A leucine on the face of a helix, with charged residues around it, is the most distinctive feature of this site on a plasmid stabilization protein from Pseudomonadota. The binder was an 81-residue minibinder. Every structure and binding outcome here was predicted by a model, and none was measured in an assay.

Target: MNYEFLPEAEAEYLEAIRFYQDKQNRLGALLIDDFERAVNLIVQKPETWRMVHPAGVRRIGLSHFPYSVFYRNSAGRILITAFAHHRRRPGYWLSRV

Starting binder: QRRRRRALTPEERREFRIAFDIFQIFVRRAQRAGRARRRPLFRHVRRYFRRHRPIFRRFTEVGLGDREFEREFQELLAAAR

A model of the two together, with the target as the first chain:
Amino acid sequence: MNYEFLPEAEAEYLEAIRFYQDKQNRLGALLIDDFERAVNLIVQKPETWRMVHPAGVRRIGLSHFPYSVFYRNSAGRILITAFAHHRRRPGYWLSRV
Amino acid sequence: QRRRRRALTPEERREFRIAFDIFQIFVRRAQRAGRARRRPLFRHVRRYFRRHRPIFRRFTEVGLGDREFEREFQELLAAAR
């Protein structure tokens, strides 16, 4: 099963990596590891995680960083709609749906 | 011409170092990946390079003076294409 990013979500992901790598040399790689773990869980069981919008958007939190992956499952393809820091306003990504 | 010969500012050097470290992380992950995962990971490397093209272009135009570092950078760019 494949996944892809909306452009806005990819920008959020890359900026988060930049932010943590700037803090300390190894943190960018650890964030990437945590994200890939979460995405692997999504791809394996896309219907398991909590639905947070009637359009089919679901959310999974990272294990070690204060971010959540928001995604939709459309015809067997995972579309990541947001990579959101937990302090962002809930639903700020709604215009992307 | 004169702007191309201007040394990088401290902020530009910091921006480049961070971008290059992340670029290395993505490239090395793609190189270590099994055959089935290599292409998807290189997609991220190419997208990361495109998003940070201005600072990478500045680096190649002005250089850092360290020829081994510049060679490593060019080798990583070639691996990412």

That leucine is target L14. At the start, binder helix 1 lay across the target from D22 to E36, while helix 2 reached target Y3, F5 and E10. Both helices touched L14. A script chose the substitutions, and each mutant was made from and compared with the best design so far, which I call the reference.

## Mutant 1: L41I

Binder L41, in helix 2, only grazed target E36. Our model estimated that L41I left binding about the same, so the reference stayed. I41 had no lasting target contact, while binder H44 picked up target Y13 and binder R51 lost target A11. Exchanging similar hydrophobic side chains at the margin probably altered little.

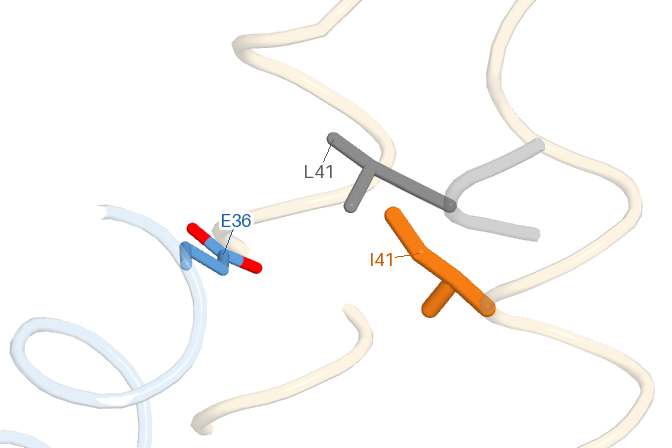
L41I near target E36, with the old side chain gray, the new one orange and the target's residues blue. Here and below, any dashes link polar atoms that lie close in one sampled model; some don't hold up in repeat predictions, and the text doesn't count them.

## Mutant 2: R35P

Binder R35, in helix 2, made no consistent contact with the target. For the R35P variant, the interface was predicted to bind no differently, and the substitution was not kept. P35 also stayed clear of the target, and binder R51 came off target L14. Proline often disrupts helices, but it may have sat early enough in this one to be tolerated.

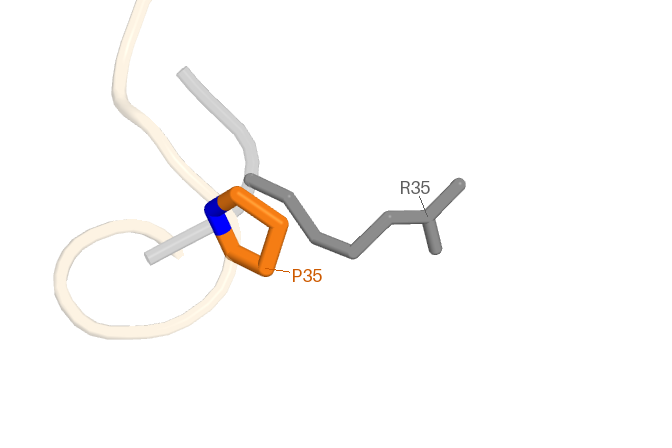
R35P, with no target residue near enough to be drawn.

## Mutant 3: R14Y, I18L, R47I

In binder helix 1, R14 formed a salt bridge with target D22, and I18 rested against target R18, Q21 and D22. In helix 2, R47 lay against target E10 and paired with its charge. The predicted outcome of R14Y, I18L and R47I was no real change in binding, so none was carried forward.

Y14 lay against D22 and hydrogen-bonded to it, L18 kept the isoleucine's partners, and I47 only brushed target E10 and L14. Binder R43 took over the salt bridge to E10, H44 gained target Y13, and R29 lost target I32. The replacement contacts may have roughly balanced the losses.

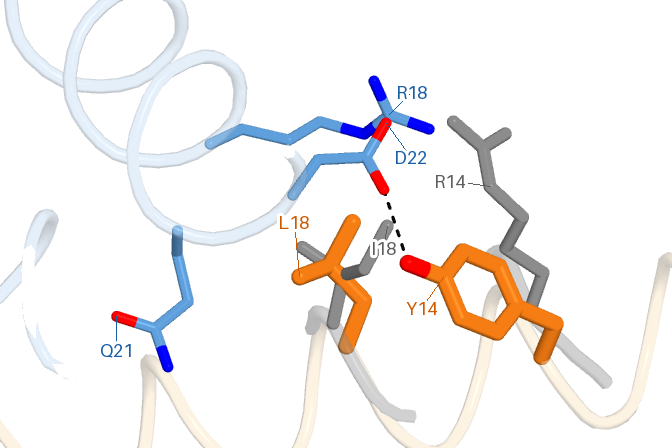
I18L and R14Y with target R18, Q21 and D22.

## Mutant 4: F26V, R29L, R51Y

Binder F26, in helix 1, sat against target L14 and I32. Nearby R29 touched I32 and formed salt bridges with target D33 and E36, while R51 in helix 2 lay on target A11 and L14. With F26V, R29L and R51Y, the modelled binder appeared to bind far less tightly, and the mutant was dropped.

The model could not place it reliably, so there were no new contacts to read. A smaller hydrophobic side chain and the missing salt bridges are both plausible causes, but this mutant could not separate them.

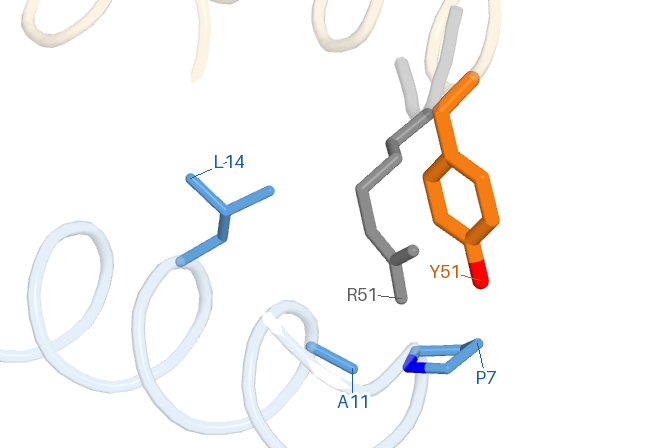
R51Y, laid onto the reference pose, with target P7, A11 and L14.

## Mutant 5: I18S, R37S, R43Q

Binder I18 contacted target R18, Q21 and D22. In helix 2, R37 paired with target E36, and R43 scarcely reached target Y3. With I18S, R37S and R43Q, the binder likely ranked below the reference in predicted binding and was set aside. Its position on the target was uncertain. Serine is short and uncharged, so it may have given up both the packing at 18 and the ion pair at 37.

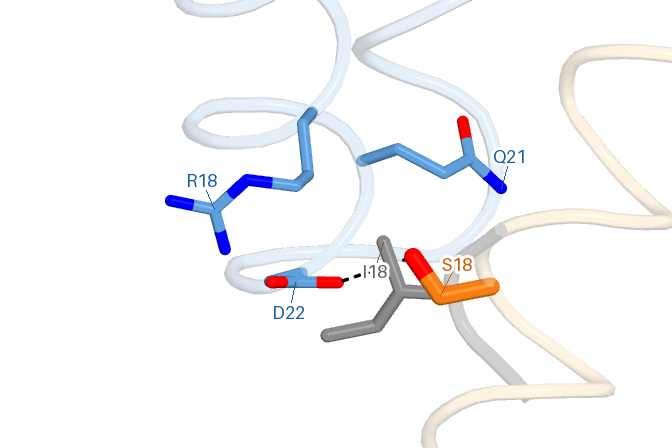
I18S with target R18, Q21 and D22.

## Mutant 6: F26N

Here only binder F26 changed, the ring lying against target L14 and I32. Our model estimated that F26N greatly diminished binding, and the reference stood. No dependable complex emerged, but the loss belonged to this one position. A small polar amide is presumably a poor substitute for a phenyl ring on an aliphatic patch.

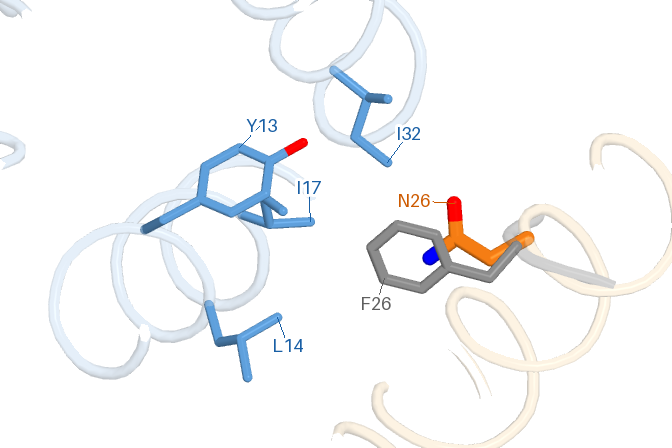
F26N, laid onto the reference pose, with target Y13, L14, I17 and I32.

## Mutant 7: D21Y, R47T, Y48H

Binder D21, in helix 1, touched target Q21. In helix 2, R47 formed a salt bridge with target E10, and Y48 leaned on target L14. For the variant with D21Y, R47T and Y48H, the interface was predicted to bind better, and all three substitutions entered the new reference.

Y21 still lay against Q21. T47 hydrogen-bonded to E10 and fitted against both E10 and L14, whereas H48 hardly reached L14. Binder H44 gained target Y13, and binder I22 lost target Q21. Threonine seems suited to this boundary, with a hydroxyl for the glutamate and a methyl for the leucine, although this mutant alone could not assign the credit.

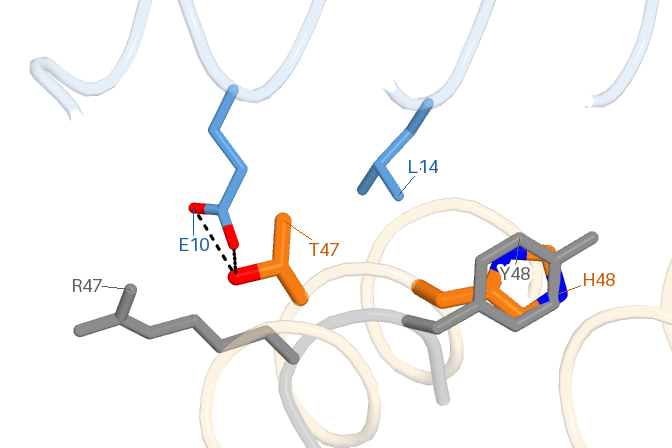
R47T and Y48H with target E10 and L14.

## Mutant 8: I22L, F26E, R37K

In the new reference, binder I22 in helix 1 rested on target I17 and R18, F26 covered target L14, I17 and I32, and R37 hydrogen-bonded to target N40. The computed outcome of I22L, F26E and R37K was a large loss of binding, and they were discarded. The model found no convincing arrangement. Given F26N, I suspect the carboxylate facing the hydrophobic patch, though the milder substitutions may have contributed.

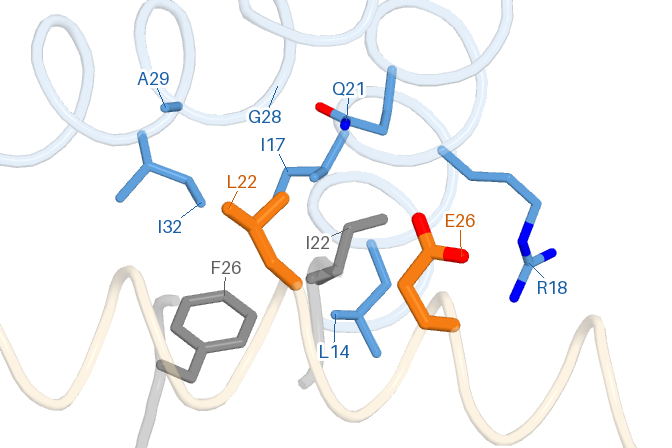
I22L and F26E with target L14, I17, R18, Q21 and I32.

## Mutant 9: R14Y

This substitution removed the salt bridge between binder R14 and target D22. With R14Y alone, the binder appeared in the prediction to bind much less tightly, so arginine stayed. No trustworthy pose was found. The same substitution had been tolerated in mutant 3, with other changes and on the earlier reference. Its effect seems to depend on the background, for reasons the contacts did not reveal.

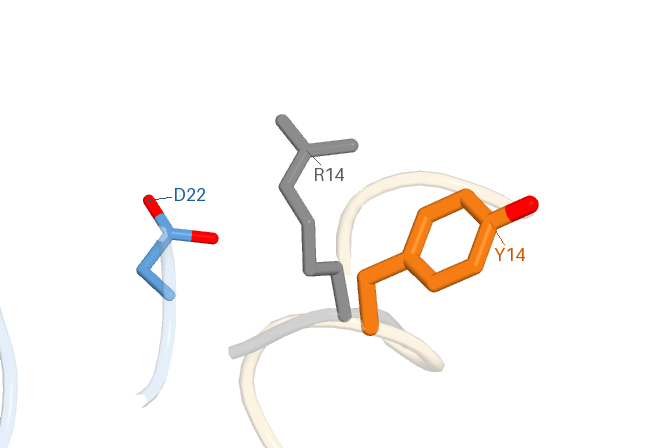
R14Y, laid onto the reference pose, with target D22.

## Mutant 10: I22W

Binder I22 fitted against target I17 and R18. With I22W, the binder likely ranked far below the reference in predicted binding and was not kept. The model could not settle on a placement. Tryptophan is hydrophobic too, so the likelier problem was fitting its large ring between closely packed helices.

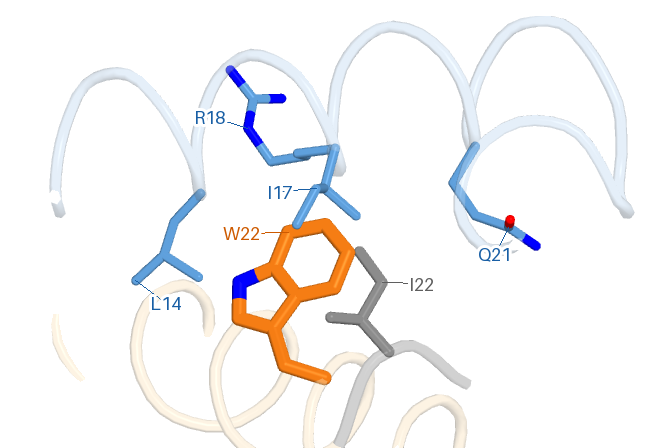
I22W with target L14, I17, R18 and Q21.

## Mutant 11: F26T, R39G, R51Q

Binder F26 covered target L14, I17 and I32. In helix 2, R39 just grazed target N2, as R51 did target A11 and L14. Our model estimated that F26T, R39G and R51Q sharply diminished binding, leaving the reference unchanged. The complex was too uncertain to interpret. Losing the ring again is the simplest explanation, although glycine could also have loosened helix 2.

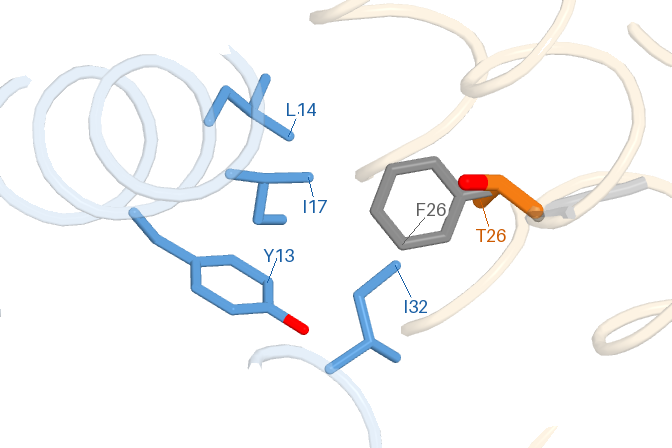
F26T, laid onto the reference pose, with target Y13, L14, I17 and I32.

## Mutant 12: I22R, R29G, R37Y

Binder I22 lay on target I17 and R18, R29 touched target I32 and paired with D33, and R37 hydrogen-bonded to target N40. For the variant with I22R, R29G and R37Y, the interface was predicted to bind far worse, and it was dropped. With no reliable pose, several causes remained possible: a positive charge beside target R18, a helix weakened by glycine, or the lost polar contacts.

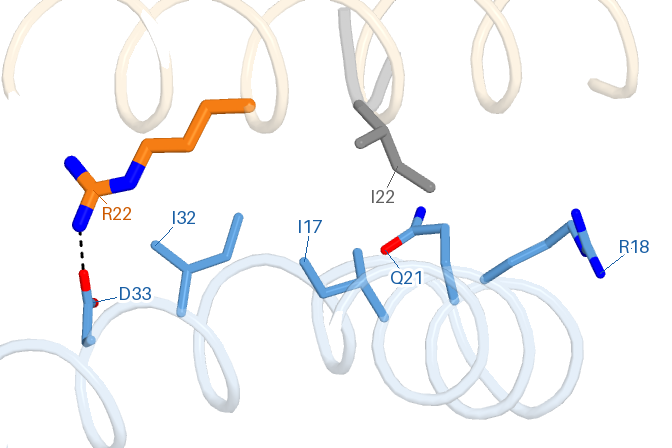
I22R with target I17, R18, Q21, I32 and D33.

## Mutant 13: I22N, R43M, R51Y

Binder I22 contacted target I17 and R18, R43 formed a salt bridge with target E10, and R51 skimmed target A11 and L14. The predicted outcome of I22N, R43M and R51Y was a large loss of binding, so none was retained. No clear binding mode emerged. Asparagine probably matched I17 poorly, and methionine could not pair with the charge of E10, but neither effect was isolated.

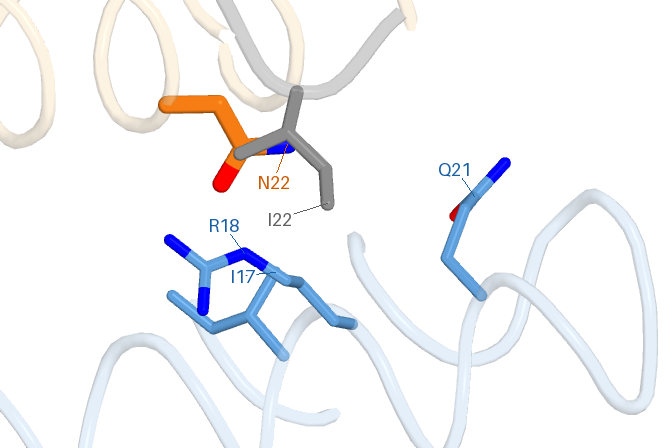
I22N with target I17, R18 and Q21.

## Mutant 14: T47R

Binder T47 hydrogen-bonded to target E10 and nestled against E10 and L14. With T47R, which restored the starting residue, the modelled binder appeared to bind far less tightly, and threonine stayed.

The mutant could not be placed with confidence. Arginine had been workable alongside the original D21 and Y48, so the need for threonine may depend on its neighbours. In this background, a compact hydrogen-bond donor apparently served better than a long side chain of complementary charge.

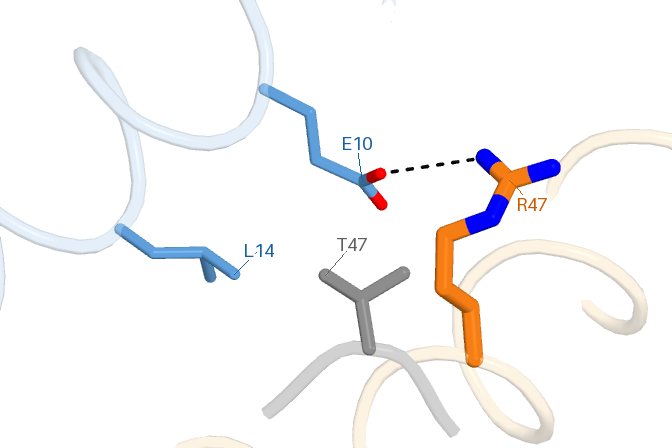
T47R with target E10 and L14.

## Mutant 15: R14N, I18E, R37T

Binder R14 paired with target D22, I18 lay across target R18, Q21 and D22, and R37 reached target N40. With R14N, I18E and R37T, the binder likely ranked far below the reference in computed binding and was discarded. Its pose was unresolved. Removing a positive charge and adding a negative one near D22 may have turned attraction into repulsion, though R37T could share the blame.

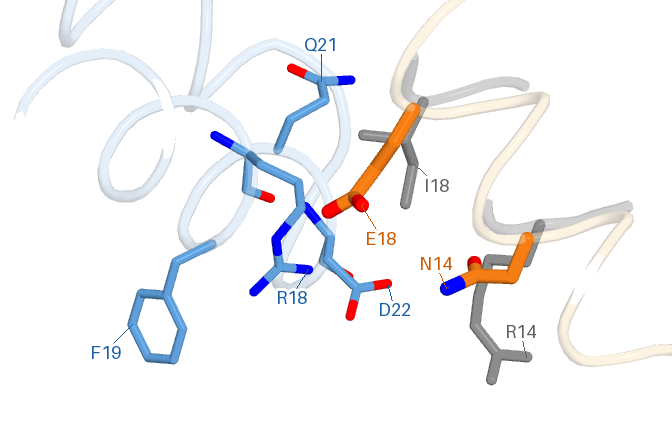
I18E and R14N, laid onto the reference pose, with target R18, F19, Q21 and D22.

## Mutant 16: H48L

Binder H48, in helix 2, made only glancing contact with target L14. Our model estimated that H48L boosted binding, and this mutant became the reference.

L48 packed against L14. Elsewhere, binder F26 gained target Y13, R37 gained target Y3, and H44 gained target L14. Leucine probably matched the nonpolar surface better than the polar imidazole did, letting both helices settle more closely.

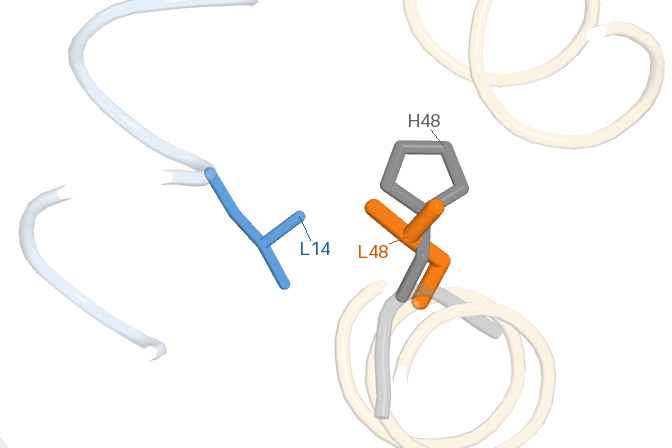
H48L with target L14.

## Mutant 17: I22V, P40L, T47R

Binder I22 rested on target I17 and R18, P40 in helix 2 sat against target Y3, and T47 spanned target E10 and L14. For the variant with I22V, P40L and T47R, the interface was predicted to bind far worse, and the reference held.

V22 kept I17 but traded R18 for target Q21, and L40 stayed on Y3. R47 touched E10 and L14 and formed a salt bridge with E10, while binder R29 gained one with target E36. However, binder F26 lost target Y13, and R37 lost target Y3 and N40. The added salt bridges apparently did not make up for the altered fit. Mutant 14 makes T47R the leading suspect, without clearing the other two.

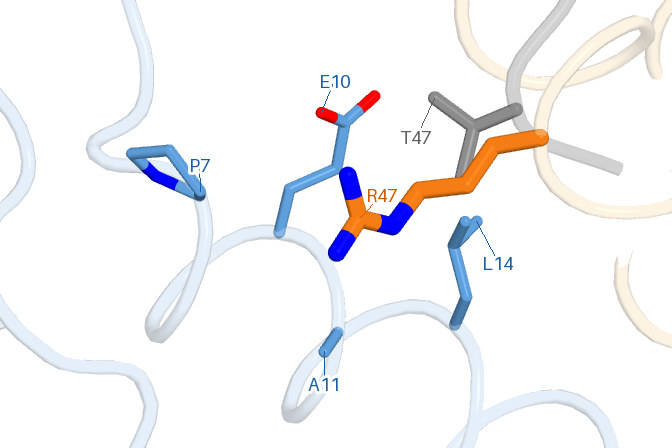
T47R with target P7, E10, A11 and L14.

## The resulting design

The best design was mutant 16, which carried D21Y, R47T and Y48L relative to the start and was predicted to bind far better, with a confidently modelled interface.

Final binder: QRRRRRALTPEERREFRIAFYIFQIFVRRAQRAGRARRRPLFRHVRTLFRRHRPIFRRFTEVGLGDREFEREFQELLAAAR

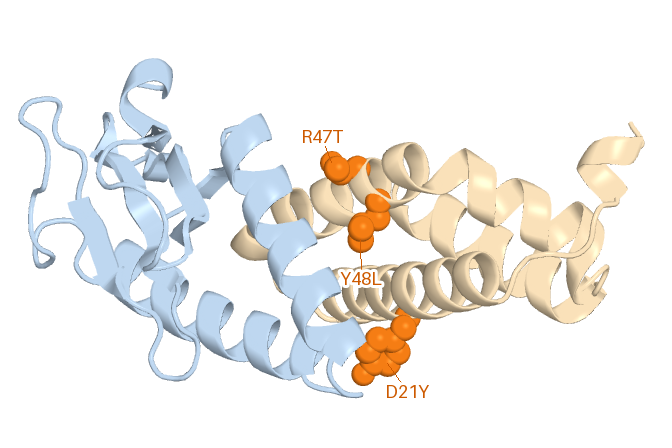
The whole final complex, with the target pale blue, the binder pale orange and the side chains that differ from the start as orange spheres.

The predictions favored a binder that covers target L14 and its hydrophobic neighbours from both helices. In helix 1, that meant phenylalanine at 26 against target Y13, L14, I17 and I32, isoleucine at 22 against target I17 and R18, and an aliphatic residue at 18. Binder I25 and Y21 extended the contact, though neither was tested alone. In helix 2, leucine was preferred to histidine at 48, and threonine to arginine at 47. Binder H44, never varied, lay among target F5, E10, Y13 and L14.

Around that core, binder arginines 14, 29, 37 and 43 paired with target D22, D33, E36 and E10 respectively, although only R14 was replaced on its own. The predictions favored keeping that charged rim while avoiding small or polar residues at 26, very bulky or polar ones at 22, probably polar ones at 18, and a return to arginine at 47.